Designing a minibinder against a DUF503 protein

A proline sits in a loop of the target, a DUF503 domain-containing protein from Synergistota. The site around it includes glycine-bearing loops, helical glutamates and nonpolar strand residues. All structures and binding changes here are computed, not measured: they reflect how a prediction rates each variant's interface.

Target sequence: MIGEQALFCGVLVVQLKIPGAASLKDRRQVTRSLLERARSRFNVSSADLGPEGSFQDGFLAFSAVSSSLSEAGERLDLLLRMIRSMEEKGEFLLVREIKEVERYAGFQD

Starting binder, 83 residues: ESAFKKVNKLISSSDSPEGKRLARLALASLDFSPGAKISEEELEIVFDLIAAFAGVDKEKVKKAILDFINENKAKGIEEAEKQ

At the start, binder Phe4, Phe32 and Phe68 surround that proline, target Pro19, while binder Lys20 and Arg24 pair with target Glu88. Each variant is built on and compared with the template, meaning the best design so far.

Variant 1. Problem: How is the predicted favourability of binding affected by proline in place of Lys5 (helix 1) and glutamine in place of Glu79 (helix 4)? Solution: It drops sharply. In the template, binder Lys5 grazes target Lys89 and Gly90, and binder Glu79 rests against target Ala22. The variant cannot be placed reliably on the target. Proline may disturb the helix, but neither mutation is tested alone.

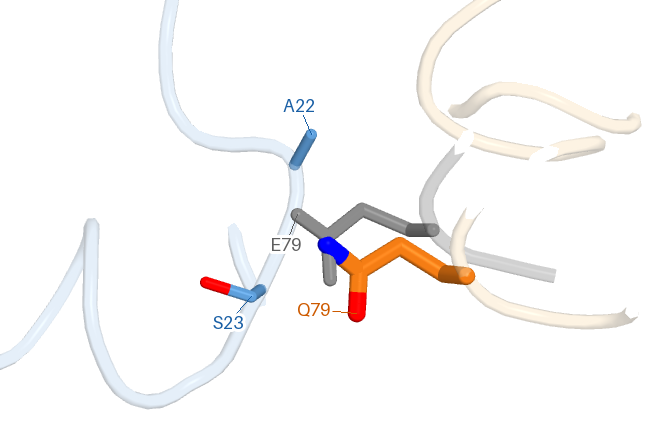
Glutamine in place of binder Glu79 near target Ala22 and Ser23, with the old side chain gray, the new one orange and target residues blue. Only one of the repeated predictions is pictured each time, with dashes for its possible hydrogen bonds; the text counts only contacts that most of the models share.

Variant 2. Problem: Where does a variant with serine in place of Asp48 (helix 3) stand relative to the template? Solution: About level in predicted binding, so the template stays. Neither side chain keeps contact with the target, which probably explains why removing the charge matters little.

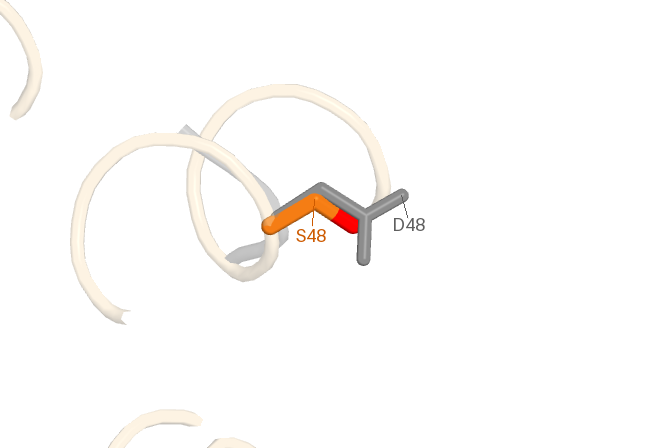
Serine in place of binder Asp48, with no target residue close enough to draw.

Variant 3. Problem: Would alanine in place of Asn70 (helix 4) be worth keeping? Solution: Not especially; predicted binding barely changes, and the template stays. Position 70 has no lasting contact with the target, whether it carries an amide or a methyl group.

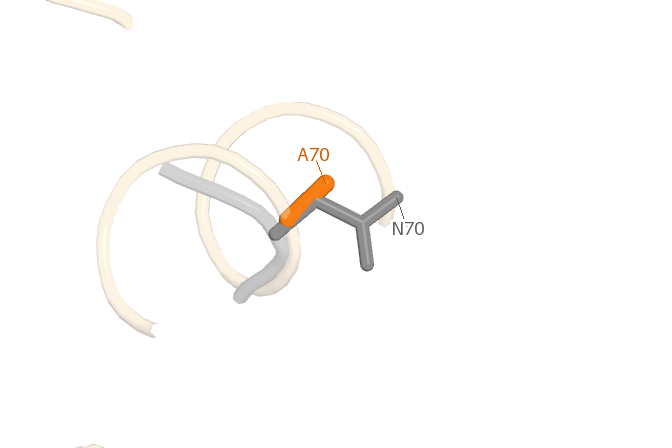
Alanine in place of binder Asn70, with no target residue within drawing range.

Variant 4. Problem: With glutamine in place of Lys5 (helix 1) and alanine in place of Asn70 (helix 4), how does the binder compare with the template? Solution: It is predicted to bind better and becomes the template. Where lysine only brushes the target, binder Gln5 hydrogen-bonds to the backbone of target Lys89. Binder Ala70 stays out of contact, and binder Glu79 leaves target Ala22. Since Ala70 alone changes little, glutamine is the likely source of the gain.

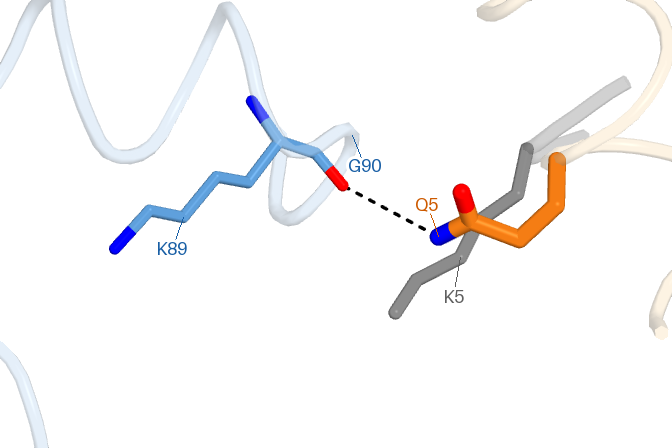
Glutamine in place of binder Lys5, beside target Lys89 and Gly90.

Variant 5. Problem: If the template acquires tyrosine in place of Phe68 (helix 4), which way does binding move? Solution: Steeply downward, by prediction. Binder Phe68 lies against target Pro19 and Gly20. Tyrosine still touches the proline and hydrogen-bonds to the backbone of both residues. These contacts do not explain the loss, though the added hydroxyl may be costly to accommodate.

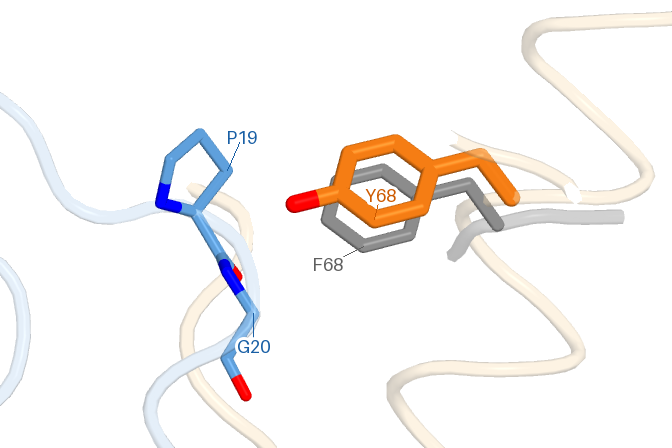
Tyrosine in place of binder Phe68, beside target Pro19 and Gly20.

Variant 6. Problem: Say whether leucine in place of Phe68 (helix 4) hurts or helps binding. Solution: It helps predicted binding greatly and enters the template. Leucine keeps the contact with target Pro19 but releases Gly20. Binder Phe4 gains target Phe92 and binder Pro34 gains target Ala22, although binder Gln5 loses its hydrogen bond. Together with the tyrosine result, this suggests that a smaller nonpolar side chain lets the surrounding surfaces fit better.

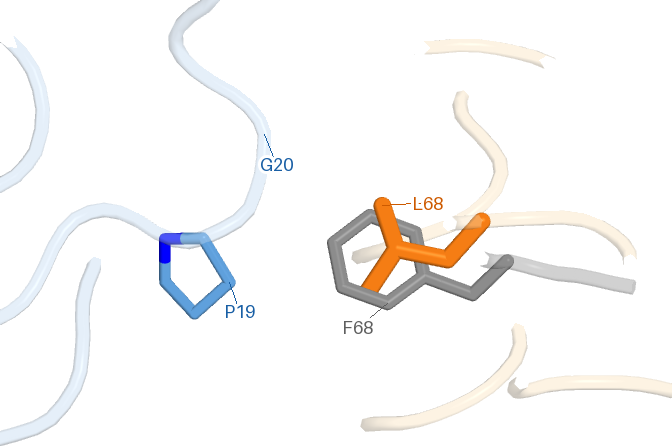
Leucine in place of binder Phe68, beside target Pro19 and Gly20.

Variant 7. Problem: How do alanine in place of Arg24 and tryptophan in place of Ala28, both in helix 2, affect the predicted favourability of binding? Solution: It falls a long way. Binder Arg24 forms salt bridges with target Glu87 and Glu88 and leans on Leu93, while binder Ala28 meets target Lys17. The variant yields no trustworthy arrangement. Lost charge pairing, added bulk or both could be responsible.

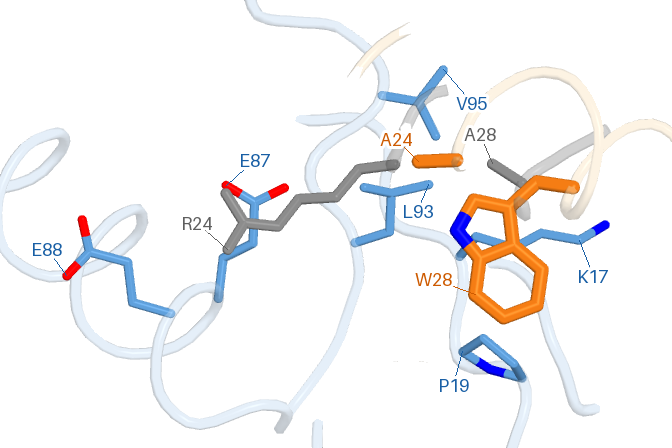
Alanine in place of binder Arg24 and tryptophan in place of Ala28, near target Lys17, Glu87, Glu88 and Leu93.

Variant 8. Problem: Where do histidine in place of Asp31 (loop) and isoleucine in place of Glu79 (helix 4) leave the binder? Solution: Far behind the template in predicted binding. Binder position 31 trades a faint contact with target Gln56 for one with Lys17. Binder position 79 loses its current partner, target Ser23. Binder Pro34 also leaves target Ala22, while binder Asn72 gains a hydrogen bond to target Gln56. The binder may be shifting, but neither mutation can be singled out.

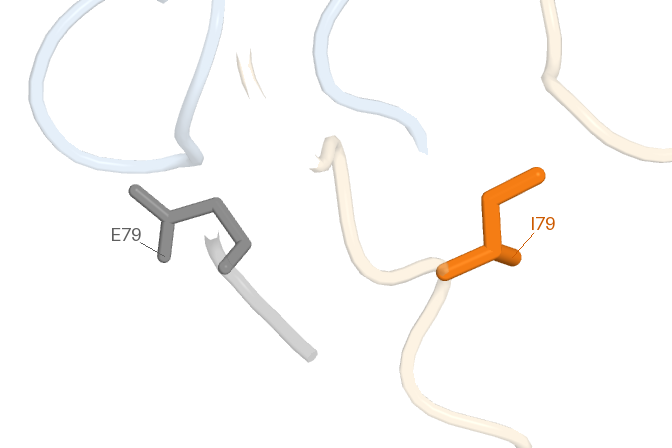
Isoleucine in place of binder Glu79, with the old binder overlaid on the new pose and no target residue near enough to draw.

Variant 9. Problem: Is serine in place of Glu79 (helix 4) worth adopting? Solution: Not particularly; computed binding is about the same, and the template stays. Serine gives up the contact with target Ser23, while binder Lys75 gains a salt bridge to target Asp26. Either the changes offset each other or the lost contact contributes little.

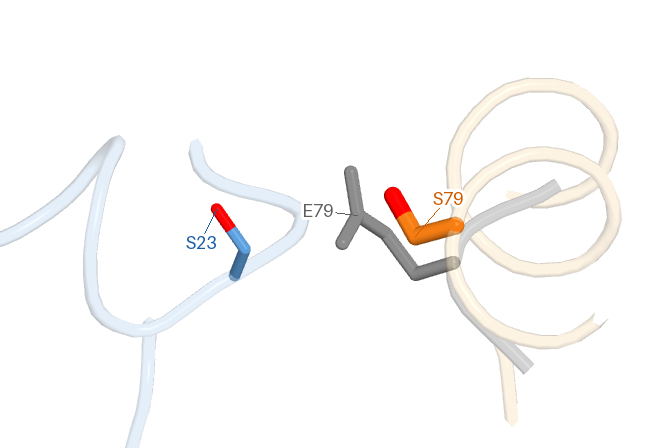
Serine in place of binder Glu79, near target Ser23.

Variant 10. Problem: With isoleucine in place of Asn72 (helix 4), how does the binder compare with the template? Solution: It is expected to bind worse. Binder Asn72 hydrogen-bonds to the backbone of target Pro19. Isoleucine's side chain cannot, and rests on target Gly20 instead, while binder Pro34 loses target Ala22. The new nonpolar contact apparently falls short of replacing the bond.

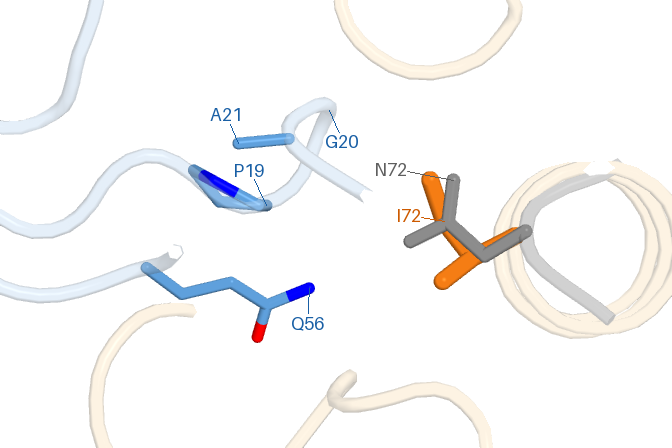
Isoleucine in place of binder Asn72, near target Pro19, Gly20, Ala21 and Gln56.

Variant 11. Problem: Suppose the template takes lysine in place of Phe4 (helix 1); which way does binding move? Solution: Far downward in the prediction. The binder's phenyl ring nestles among target Pro19, Gly90, Phe92 and Leu93, and with lysine no dependable complex emerges. This largely nonpolar patch probably suits a ring much better than a charge that needs water or a partner.

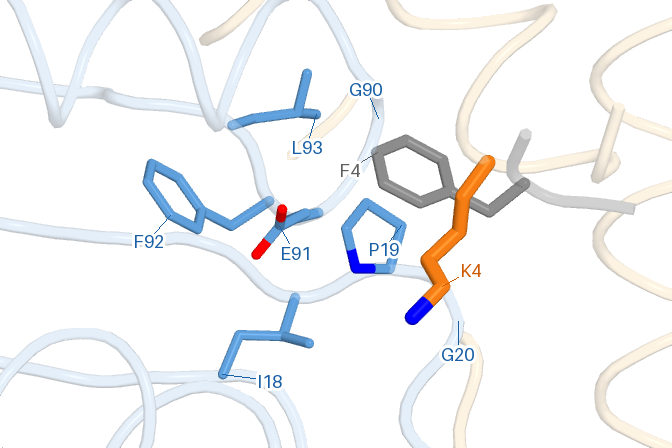
Lysine in place of binder Phe4, among target Pro19, Gly90, Phe92 and Leu93.

Variant 12. Problem: Do tyrosine in place of Ser12 (helix 1) and alanine in place of Asn72 (helix 4) hurt or help? Solution: Together they hurt predicted binding badly. Binder Ser12 skims target Glu88, whereas tyrosine presses against it and hydrogen-bonds to target Glu87. However, binder Lys20 and Arg24 lose their salt bridges to target Glu88. Binder Ala72 lacks the bond to target Pro19, and binder Lys75 leaves target Ala22. The losses seem to outweigh the gains, with each mutation's share unknown.

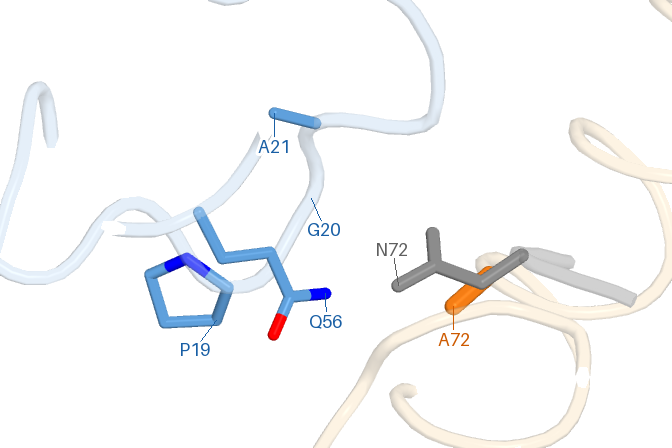
Alanine in place of binder Asn72, near target Pro19, Gly20, Ala21 and Gln56.

Variant 13. Problem: How is the predicted favourability of binding affected by methionine in place of Asn72 (helix 4)? Solution: It is essentially unaffected, so the template stays. The backbone hydrogen bond disappears and binder Leu68 loses target Pro19, but methionine stretches along target Pro19, Gly20 and Ala22. Its long, flexible chain may recover through packing what the shorter isoleucine cannot.

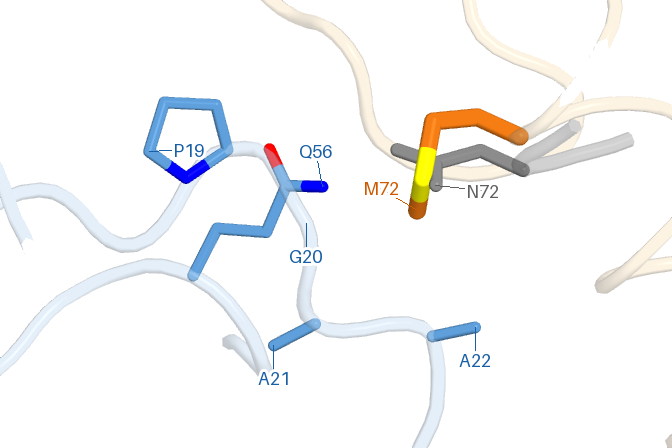
Methionine in place of binder Asn72, near target Pro19, Gly20 and Ala22.

Variant 14. Problem: Where does a variant with glutamine in place of Asn8 (helix 1) and phenylalanine in place of Ser33 (loop) stand? Solution: Behind the template in modelled binding. Binder position 8 moves its hydrogen bonding from the backbone of target Glu88 to that of Glu87 and Phe92. Binder Phe33 bonds through its backbone to target Gln56, which serine only grazes. Binder Ser12 gains a bond to target Glu88, but binder Arg24 loses its salt bridge to target Glu87, and binder Ala28 and Pro34 lose packing contacts. Either mutation could drive this rearrangement.

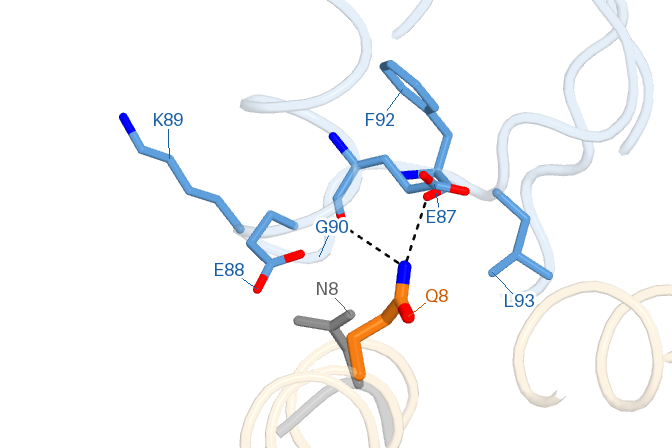
Glutamine in place of binder Asn8, near target Glu87, Glu88, Gly90 and Phe92.

Variant 15. Problem: Would leucine in place of Phe32 (loop) be worth keeping? Solution: Yes, predicted binding improves, and this becomes the template. Leucine gives up the ring's contact with target Pro19 but retains the backbone hydrogen bond to target Gln56. Binder Ser33 now settles against that glutamine, while binder Glu79 leaves target Ser23. Less bulk may let the binder's loop sit more comfortably.

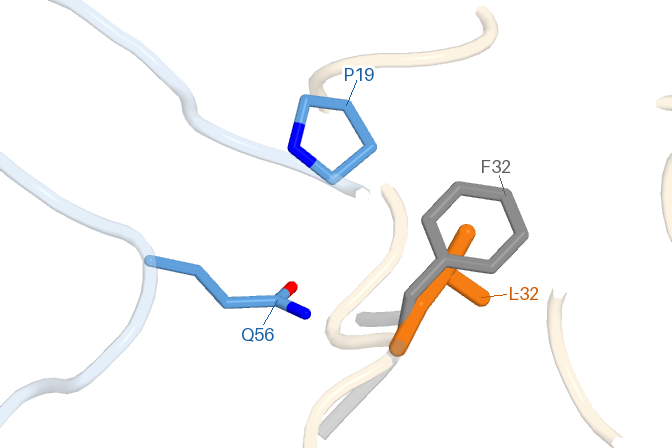
Leucine in place of binder Phe32, near target Pro19 and Gln56.

Variant 16. Problem: With phenylalanine in place of Ala28 (helix 2), how does the binder compare with the template? Solution: It is predicted to bind far worse. Alanine's methyl group fits against target Lys17, whereas the variant has no reliable bound position. The earlier variant carrying tryptophan here behaves similarly, suggesting too little room for an aromatic ring.

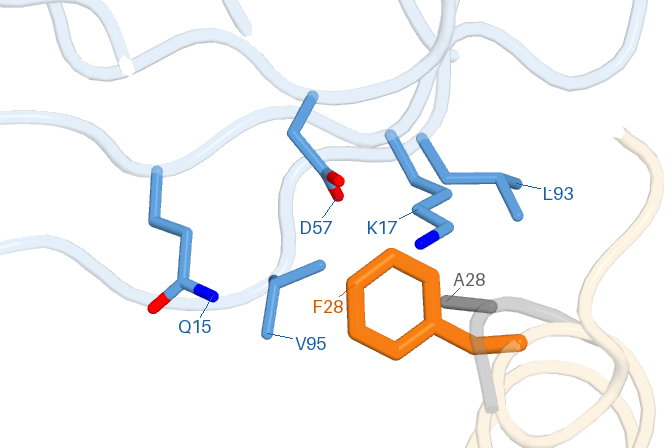
Phenylalanine in place of binder Ala28, near target Gln15, Lys17, Leu93 and Val95.

Variant 17. Problem: If the template acquires tyrosine in place of Asn8 (helix 1), where does binding go? Solution: Downward, according to the prediction. Tyrosine spreads over target Glu87, Glu88, Gly90 and Leu93, bonding to the backbone of Glu87 instead of Glu88. Binder Lys20 loses its salt bridge to target Glu88, and binder Arg24 its packing against target Glu87. As may happen with glutamine here, a longer side chain seems to unsettle neighbouring contacts.

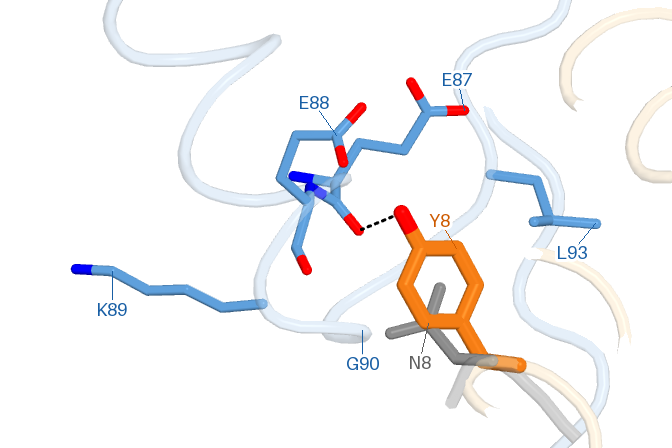
Tyrosine in place of binder Asn8, near target Glu87, Glu88, Gly90 and Leu93.

Variant 18. Problem: Say whether lysine in place of Arg21 (helix 2) hurts or helps binding. Solution: Neither, by prediction, and the template stays. Arginine lightly brushes target Val95, lysine brushes target Leu94 and Val95, and binder Glu79 regains target Ser23. Exchanging positive side chains at the rim probably alters little.

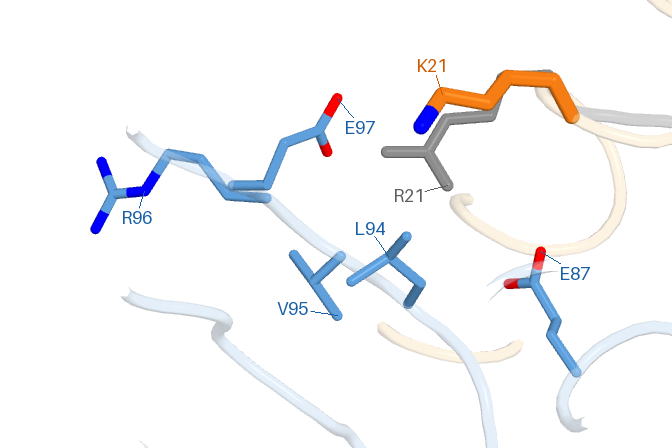
Lysine in place of binder Arg21, near target Leu94 and Val95.

Variant 19. Problem: How do tyrosine in place of Pro34 (loop) and asparagine in place of Lys75 (helix 4) affect the predicted favourability of binding? Solution: It declines steeply. Binder Pro34 sits against target Ala22 and Phe55, whereas tyrosine finds no lasting partner. Binder Asn75 still touches target Ala22 but lacks lysine's bond to the target's Gly20 backbone and its salt bridge to Asp26. Binder Leu32 and Ser33 also lose their hold on target Gln56, and binder Leu68 leaves target Pro19. Both mutations plausibly contribute, but their effects are not separated.

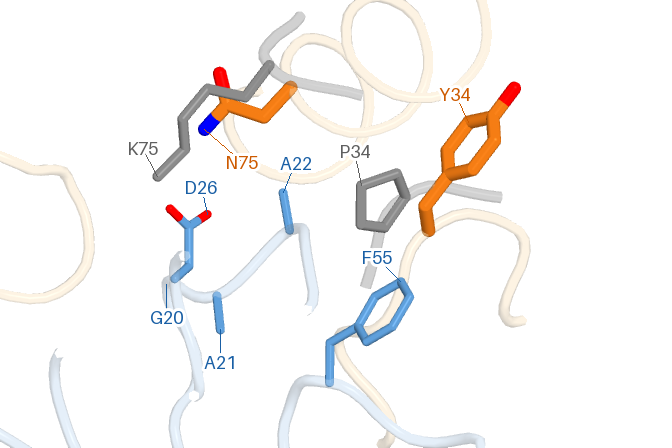
Tyrosine in place of binder Pro34 and asparagine in place of Lys75, near target Gly20, Ala22, Asp26 and Phe55.

The best design overall is variant 15, which carries Gln5, Leu32, Leu68 and Ala70. It is predicted to bind far better than the starting binder, and its interface is modelled with confidence.

Final sequence: ESAFQKVNKLISSSDSPEGKRLARLALASLDLSPGAKISEEELEIVFDLIAAFAGVDKEKVKKAILDLIAENKAKGIEEAEKQ

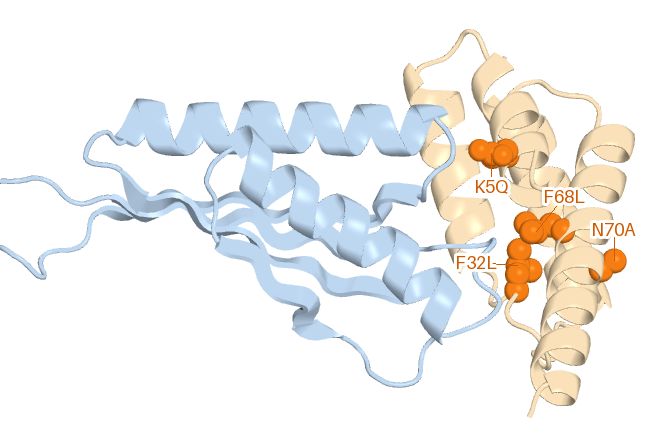
The whole final complex, with the target pale blue, the binder pale orange and side chains that differ from the start as orange spheres.

What does this target want from a binder? Around target Pro19, the predictions favour nonpolar side chains of suitable size. Binder Phe4 covers the patch running from that proline to target Leu93, while leucine is preferred to phenylalanine at binder positions 32 and 68. Small Ala28 suits the space beside target Lys17, and binder Pro34 meets target Ala22 and Phe55.

The predictions also favour amides facing the target's backbone: binder Asn8 at target Glu88, and binder Asn72 at target Pro19, where methionine does about as well. Binder Gln5 appears helpful when introduced, though its bond does not persist. Positive side chains complement the acids, with binder Lys20 and Arg24 facing the target's Glu87 and Glu88 patch and binder Lys75 reaching target Asp26, although none is mutated alone.

The predictions argue against lysine at binder position 4, longer side chains at 8, aromatic bulk at 28, tyrosine at 68 and isoleucine at 72. They are indifferent to the single mutations tried at 21, 48, 70 and 79. Overall, they tend to favour side chains that fit while preserving the main contacts around them, and an added hydrogen bond is no guarantee of improvement.